The target was the RNA-binding protein PAB1135 from Pyrococcus abyssi.

Target sequence: MAGKLQAHNIRIRTFIHATEDPEKVLEALETLFPEEISPKDVEFEVIETEGYFGNPILVVDAEIKHSRNIRKFLENLRGLLSKEDRKYLWEHAEEKVDETGTFYIRFDKQKAYLGEVKVSEGEDVIHVRIKVKAFPMKKEAVVKAVREWLEGED

Starting nanobody, numbered sequentially along the chain: QVQLQESGGGLVQPGGSLRLSCAASGFTGDSMYMSWVRQAPGEGREWVSSIGGKEGRTYYADSVKGRFTIARDNVKNTLYLLMDSLKSDDTAVYYCARIIFAAYILSWGQGTQVTVSS

Backbone model:
Amino acid sequence: MAGKLQAHNIRIRTFIHATEDPEKVLEALETLFPEEISPKDVEFEVIETEGYFGNPILVVDAEIKHSRNIRKFLENLRGLLSKEDRKYLWEHAEEKVDETGTFYIRFDKQKAYLGEVKVSEGEDVIHVRIKVKAFPMKKEAVVKAVREWLEGED
Amino acid sequence: QVQLQESGGGLVQPGGSLRLSCAASGFTGDSMYMSWVRQAPGEGREWVSSIGGKEGRTYYADSVKGRFTIARDNVKNTLYLLMDSLKSDDTAVYYCARIIFAAYILSWGQGTQVTVSS
């Protein structure tokens, strides 16, 4: 009970702009993942698309569906969060959970490339979407579960 | 720039063993995984094994688990694949690679041929 968060899946998304080195952006994405998750258990996709003015952009998606790996990811992520970022996410949890029970966190992409996990409200970010399991499946219960997770011990 | 060079392939009988080596130059060890992949004639690329850069955790495809062992020597900057109990289905070109999540190849070497034949 001590601050475990259950989820149906975790989806991690970022973008590779035409001026960026794809290897560096992918290393930034890897900063969020523990070695305890088998590389075969992460669904990974790169999709080419266009930005607002038609510039090429690669959309990078990673997804974790297995409950064992979701637990490993969430425990690792919590341990990477500073006390300042945990407090920030706790205070803003209600606005970061949508009506479907999805909890959204954004991380600074440039700091992730450097090995630092830092919550960001900027534009150049890695998006983490956690489809939370809660009973009942209402926003209030999801927000409570998220807050309990943020309060948990590493 | 990372450069990868495989060696140690050859012709071997079923039940035999081989050790593959991958010499890395420019290797920093900052990738999450260094990996072996293989490709049989007329088939797609198959992930074989990975070893983590931080903790050295190892992972194997079901088809090779218990028969193959991945290892890394950080002093020599060399990745190994120890292959035991080889079967004809293991016949392929084996590549050392840097990959993301067993799916996206960042770099790989020239490959070394392994042929398992009676």

All structures and effects on binding described here were computed, and none was measured.

## Design 1: R57Y

Predicted affinity rose with R57Y in the binder's CDR2, making this the best design so far. The arginine had rested against target E35 and E36 and formed a salt bridge with E36. Tyrosine gave up the bridge but stayed against both glutamates, while binder E55 no longer sat near the like charge of target E35. Covering this acidic loop may have mattered more than pairing charges with it.

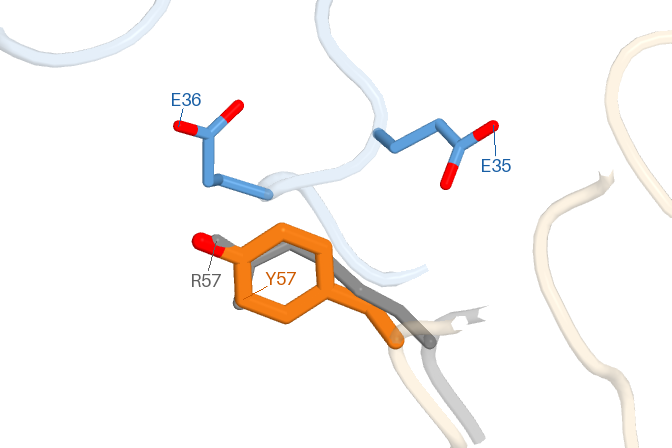
R57Y beside target E35 and E36, with the old side chain in gray, the new one in orange and target residues in blue. In every panel, a dashed line is a polar contact in that particular model; the text goes by what most predictions agree on, which may be fewer bonds.

## Design 2: M32A/G52R/K54D/E55K

M32A/G52R/K54D/E55K was predicted to diminish binding and was not kept. Binder R52 hydrogen-bonded to the backbone of target E30 and F33, and binder K55 paired with target E35. However, alanine lost the methionine's packing against target E30, F33 and E35, binder D54 brought a negative charge near E35, and binder Y33 lost its bonds to the target backbone. No single change could be blamed.

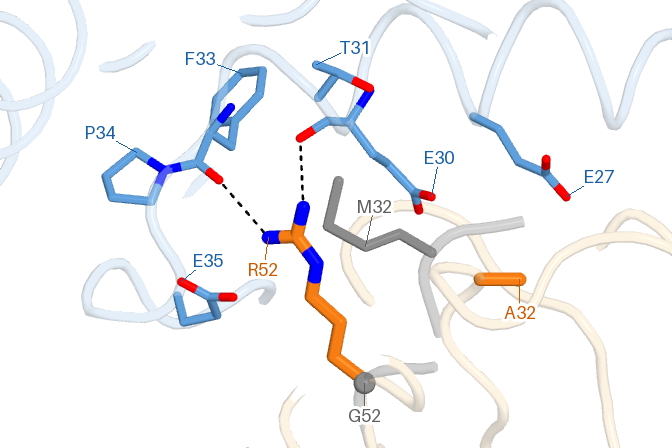
M32A and G52R with target E27, E30, T31, F33, P34 and E35, the old binder overlaid on the new pose.

## Design 3: K54R

K54R in CDR2 left predicted affinity about the same, so lysine stayed. Arginine added a salt bridge to target E35 and a hydrogen bond to the backbone of target F33. Meanwhile, binder M32 moved away from target E30 and F33 toward E27, so the gains and losses may have cancelled.

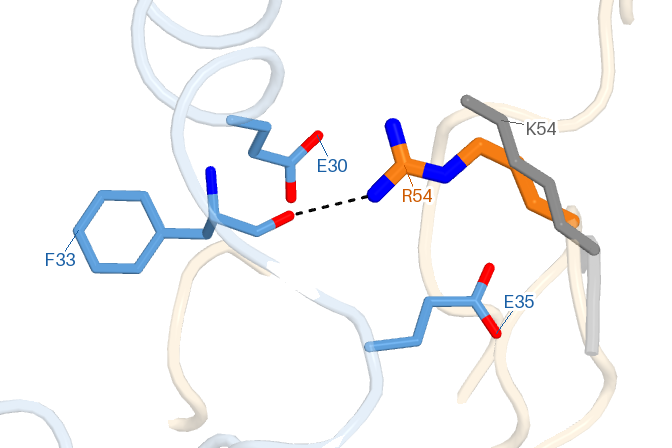
K54R near target E30, F33 and E35.

## Design 4: S31N

The CDR1 change S31N was predicted to be tolerated, with no clear gain, and was not adopted. Serine had only grazed target E27 and E30, and asparagine only grazed E27. Binder R98 traded its salt bridge to target E23 for one to E30. A neutral result was consistent with exchanging small polar residues at the rim of the interface.

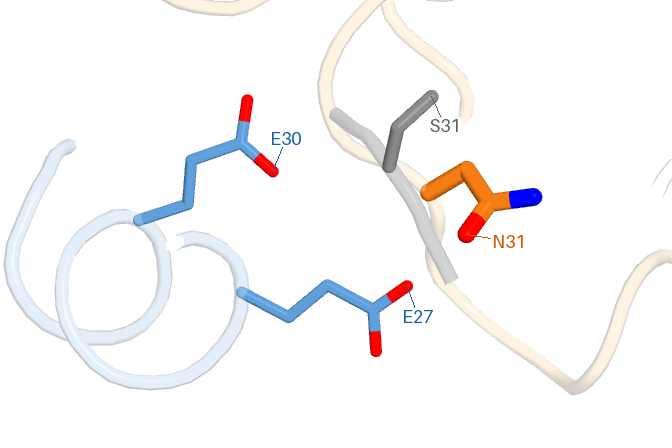
S31N alongside target E27 and E30.

## Design 5: M32G

With M32G, predicted affinity fell, and design 1 remained the best design so far. This CDR1 methionine had lain across target E30, F33 and E35, where a helix gives way to a loop, and its backbone had bonded to E30. Glycine kept only a faint contact with E30. Lost packing and a more flexible backbone were both plausible costs.

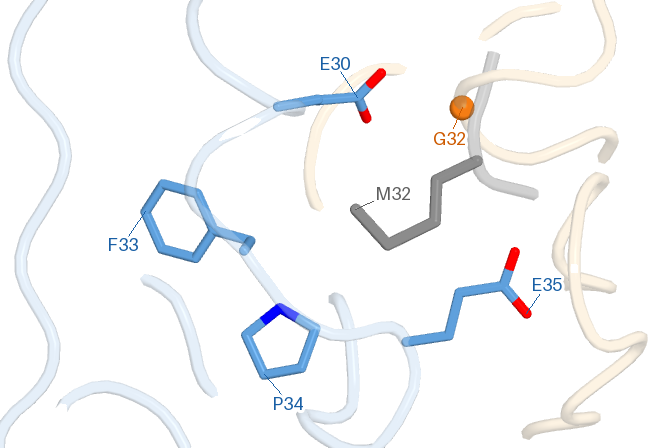
M32G with target E30, F33, P34 and E35.

## Design 6: Y33I

Y33I in CDR1 was predicted to be damaging and was set aside. Tyrosine had hydrogen-bonded to the backbone of target E35 and I37 while leaning on P39. Isoleucine, which is shorter and has no hydroxyl, did neither and merely brushed target E30. Binder M32 also lost its hold on target E30 and F33, suggesting that the tyrosine helped position its neighbour.

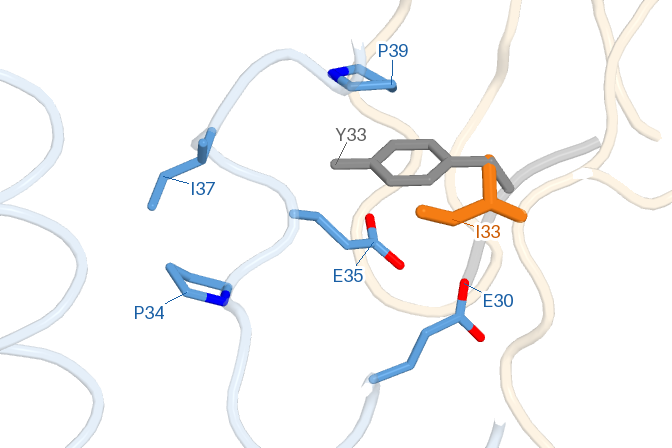
Y33I among target E30, P34, E35, I37 and P39.

## Design 7: D30S/S31N/M32A/G56S

Predicted affinity decreased with D30S/S31N/M32A/G56S, and the set was dropped. Binder positions 30 and 31 had little contact before or after, and position 56 kept its backbone hydrogen bond to target E35. The clearest loss was again the packing of binder M32. That fitted the M32G result, although the alanine was not tested alone. New contacts from binder T28 to target E27 and Y113 apparently did not compensate.

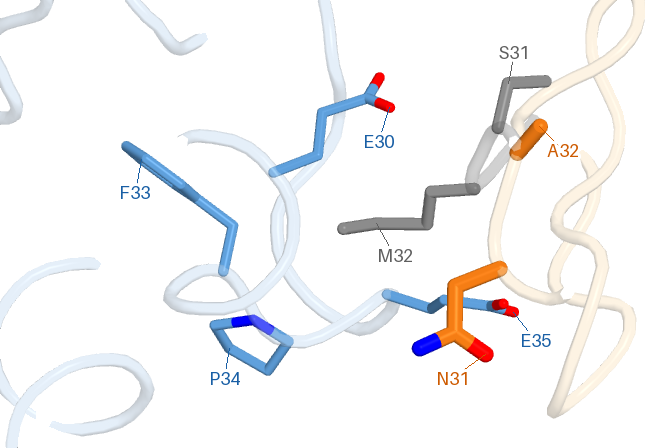
M32A and S31N near target E30, F33, P34 and E35.

## Design 8: G29S/S31N/G52R/I99M

G29S/S31N/G52R/I99M was predicted to boost binding, and all four changes joined R57Y in the best design so far. Binder G52 had scarcely reached the target, whereas arginine hydrogen-bonded to the backbone of target E30 and F33. Carbonyls at the end of a helix often lack partners and suit arginine's hydrogen-bond donors.

Binder S29, N31 and M99 made only glancing contacts, and binder M32 moved from target E30 and F33 onto E27. The arginine offered the most visible explanation, but its share of the gain was not isolated.

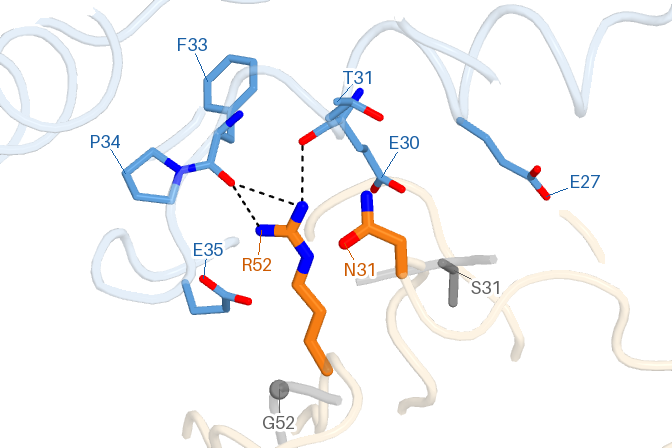
G52R and S31N with target E27, E30, T31, F33, P34 and E35.

## Design 9: R52Y

Predicted affinity fell sharply with R52Y, so arginine was retained. The bonds to the backbone of target E30 and F33 disappeared. Tyrosine instead made its own hydrogen bond to target E30 and rested against P39, with the binder in a different pose. A rigid ring with one hydroxyl probably could not bridge the backbone groups that arginine had reached.

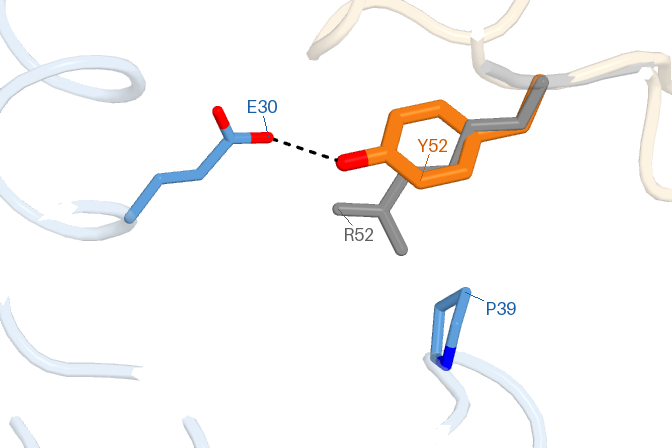
R52Y with target E30 and P39, the old binder overlaid on the new pose.

## Design 10: M32G

M32G, this time made on design 8, again lowered predicted affinity and was not kept. The methionine's packing against target E27 was lost, although binder S29 and N31 formed hydrogen bonds to that glutamate. In CDR3, binder I100 and F101 lost contacts with target E30, and binder A103 came away from target F44. Methionine thus seemed useful in both of its arrangements, perhaps partly by supporting the neighbouring loop.

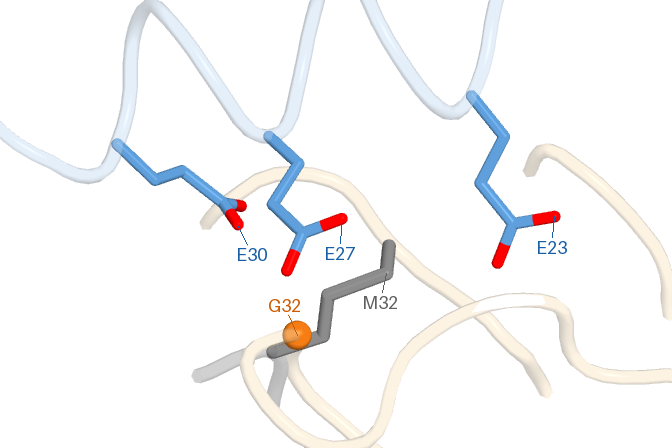
M32G beside target E23, E27 and E30.

## Design 11: N31T/M32A/E55K/I100A

The combination N31T/M32A/E55K/I100A was predicted to be severely damaging and was discarded. Beforehand, binder M32 had contacted target E27, and binder I100 had sat against target L26, E30 and F44, while the other two positions had made little or no contact. The altered binder could not be placed on the target with confidence, so contacts could not show which change was responsible.

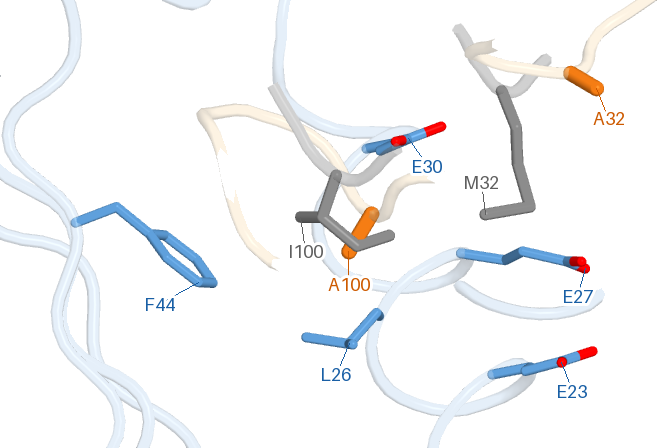
I100A and M32A with target E23, L26, E27, E30 and F44.

## Design 12: A102I

A102I in CDR3 brought a large decrease in predicted affinity, and alanine stayed. Both side chains lay against target P39 and K40, so the local contacts did not explain the drop. Elsewhere, binder M32, Y33 and W47 lost packing against target E27, E30 and P39, respectively, though other contacts formed. The bulky, branched isoleucine may have disturbed how the surrounding residues settled.

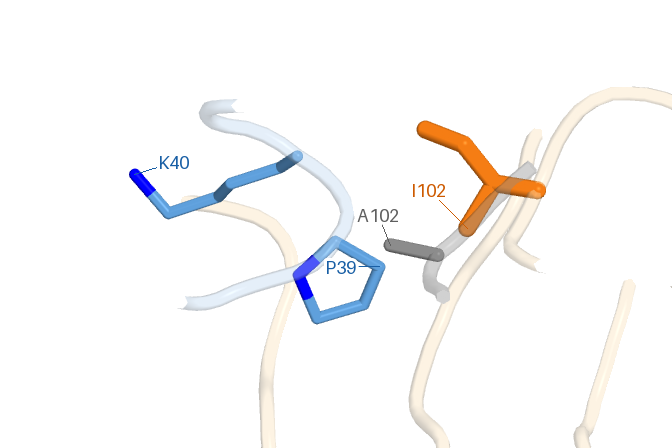
A102I against target P39 and K40.

## Design 13: R52M

R52M was predicted to diminish binding greatly and was rejected. Methionine is long and flexible, but its side chain cannot donate hydrogen bonds. It lay against target P39 and lost the links to the backbone of target E30 and F33, while binder Y33 and W47 came off P39. Together with R52Y, this suggested that the position depended on arginine's polar tip more than on bulk.

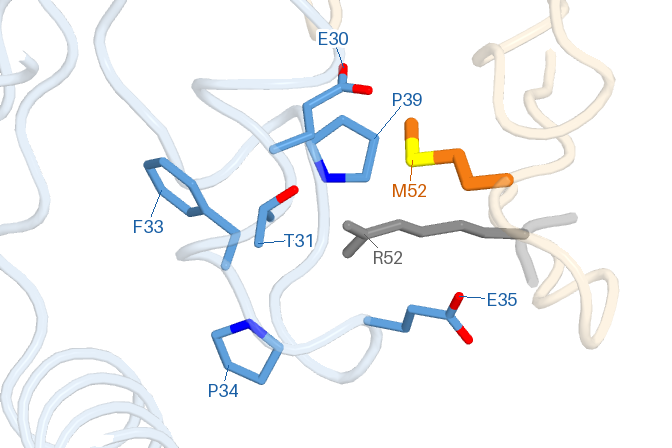
R52M among target E30, T31, F33, P34, E35 and P39.

## Design 14: S29N

Predicted affinity fell after S29N in CDR1, leaving design 8 as the best design so far. Serine had only skimmed target E27, whereas asparagine pressed against it and hydrogen-bonded to the backbone of target Y113. These added contacts did not account for the decline. One possible cost was that binder E55 now sat near the like charge of target E35.

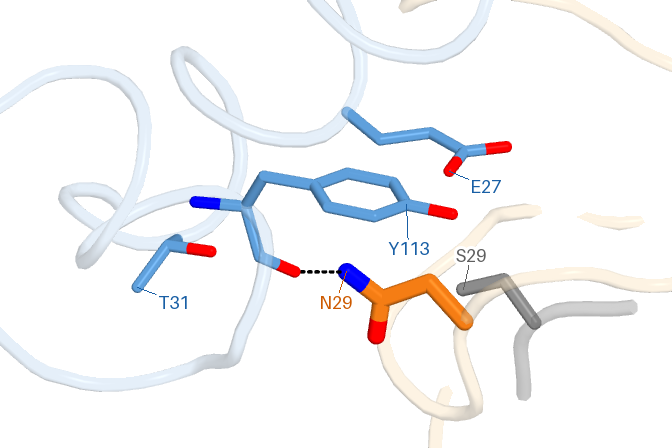
S29N with target E27, T31 and Y113.

## Design 15: A102N

A102N was predicted to be tolerated but offered no advantage and was not carried forward. Asparagine stayed against target P39 and bonded to its backbone, while giving up the packing against target K40 as the pose shifted. Since asparagine is also larger than alanine, the penalty for isoleucine probably reflected its shape or lack of a polar group more than size alone.

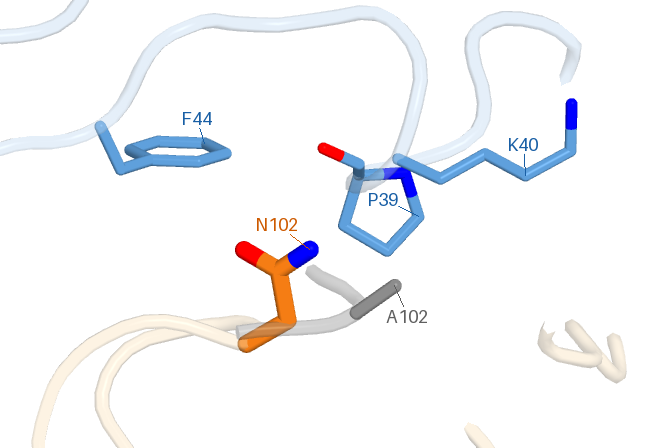
A102N near target P39, K40 and F44.

## Design 16: Y57R/Y59Q/R98E/I100L

With Y57R/Y59Q/R98E/I100L, predicted affinity decreased steeply, and none of the changes was kept. No reliable placement of the binder emerged, so any explanation was tentative. The set removed two binder tyrosines that had together covered target E35, E36, S38 and P39. It also put a negative charge at a position that had been near target E23 and E27, and reshaped the side chain facing target L26, E30 and F44.

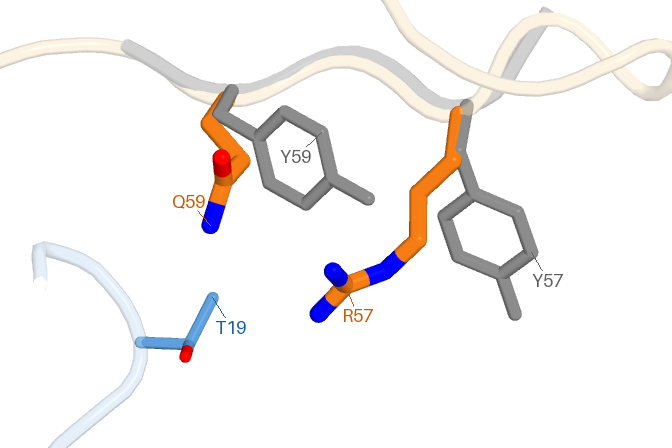
Y59Q and Y57R with target T19, the old binder overlaid on the new pose.

## Design 17: N31T/M32A/E55D/M99A

N31T/M32A/E55D/M99A was predicted to be highly damaging and was dropped. The new threonine bonded to target E27, but binder position 32 lost its packing there, and binder D55 lay close to the like charge of target E35. Binder position 99 remained marginal to the interface. The pose shifted, and binder Y33 and I100 came away from target E30. The effects of the four changes could not be separated.

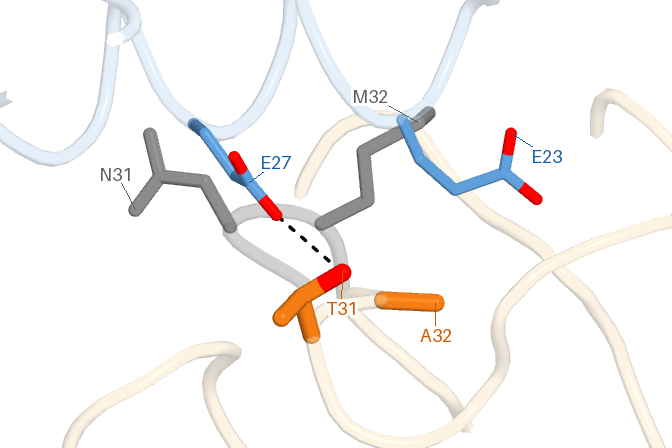
N31T and M32A with target E23 and E27, the old binder overlaid on the new pose.

## Design 18: I100A

I100A in CDR3 was predicted to be advantageous and was kept. Alanine preserved the isoleucine's contacts with target L26 and F44 but no longer pressed on E30, and binder L106 gained a contact with target L26. The smaller side chain may have let the loop settle onto this hydrophobic patch without crowding the glutamate. The same change had been part of design 11, whose decline therefore probably came from the other changes or from their combination with it.

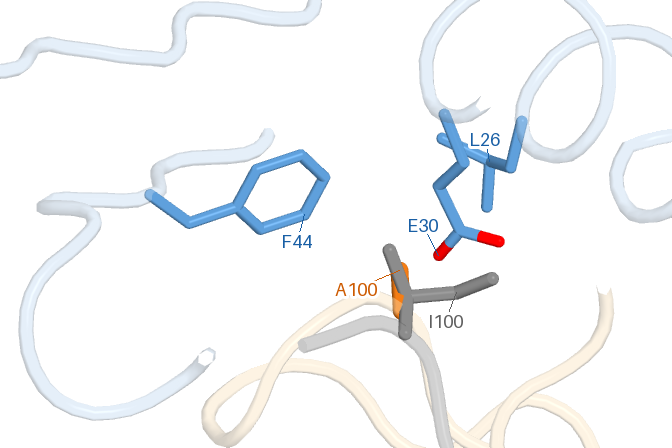
I100A beside target L26, E30 and F44.

## The best design and what the target favored

Design 18 was the best overall. It carried G29S/S31N/G52R/R57Y/I99M/I100A, and its predicted affinity was far above that of the starting nanobody, with a confidently modelled interface.

Final sequence: QVQLQESGGGLVQPGGSLRLSCAASGFTSDNMYMSWVRQAPGEGREWVSSIRGKEGYTYYADSVKGRFTIARDNVKNTLYLLMDSLKSDDTAVYYCARMAFAAYILSWGQGTQVTVSS

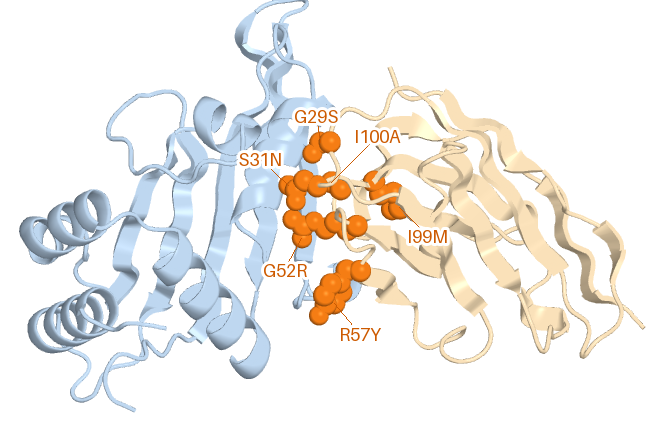
The final complex, with the target in pale blue, the binder in pale orange and side chains that differ from the start as orange spheres.

The predictions favored a binder that covered the target's hydrophobic patch with CDR3. Aromatic binder F101 lay against target F33, P39, V42 and F44, and binder Y104 against target L26, F44 and V46, although neither was varied. Next to them, alanine was preferred over isoleucine at binder positions 100 and 102, and asparagine was tolerated at 102.

Along the target's acidic helix and loop, the predictions favored backbone hydrogen bonds and broad packing. That meant arginine at binder position 52 to reach the backbone of target E30 and F33, methionine at binder position 32 against target E27, and tyrosines at binder positions 33 and 57. Binder Y59 extended the cover over the loop, and binder R98 formed salt bridges with target E23 and E27, but neither was tested alone.

The predictions argued against shrinking binder M32, replacing R52 or Y33, and putting isoleucine at position 102. More tentatively, they disfavored bringing acidic side chains close to target E35. An extra salt bridge or hydrogen bond, as at binder positions 54 and 29, was not enough to raise predicted affinity.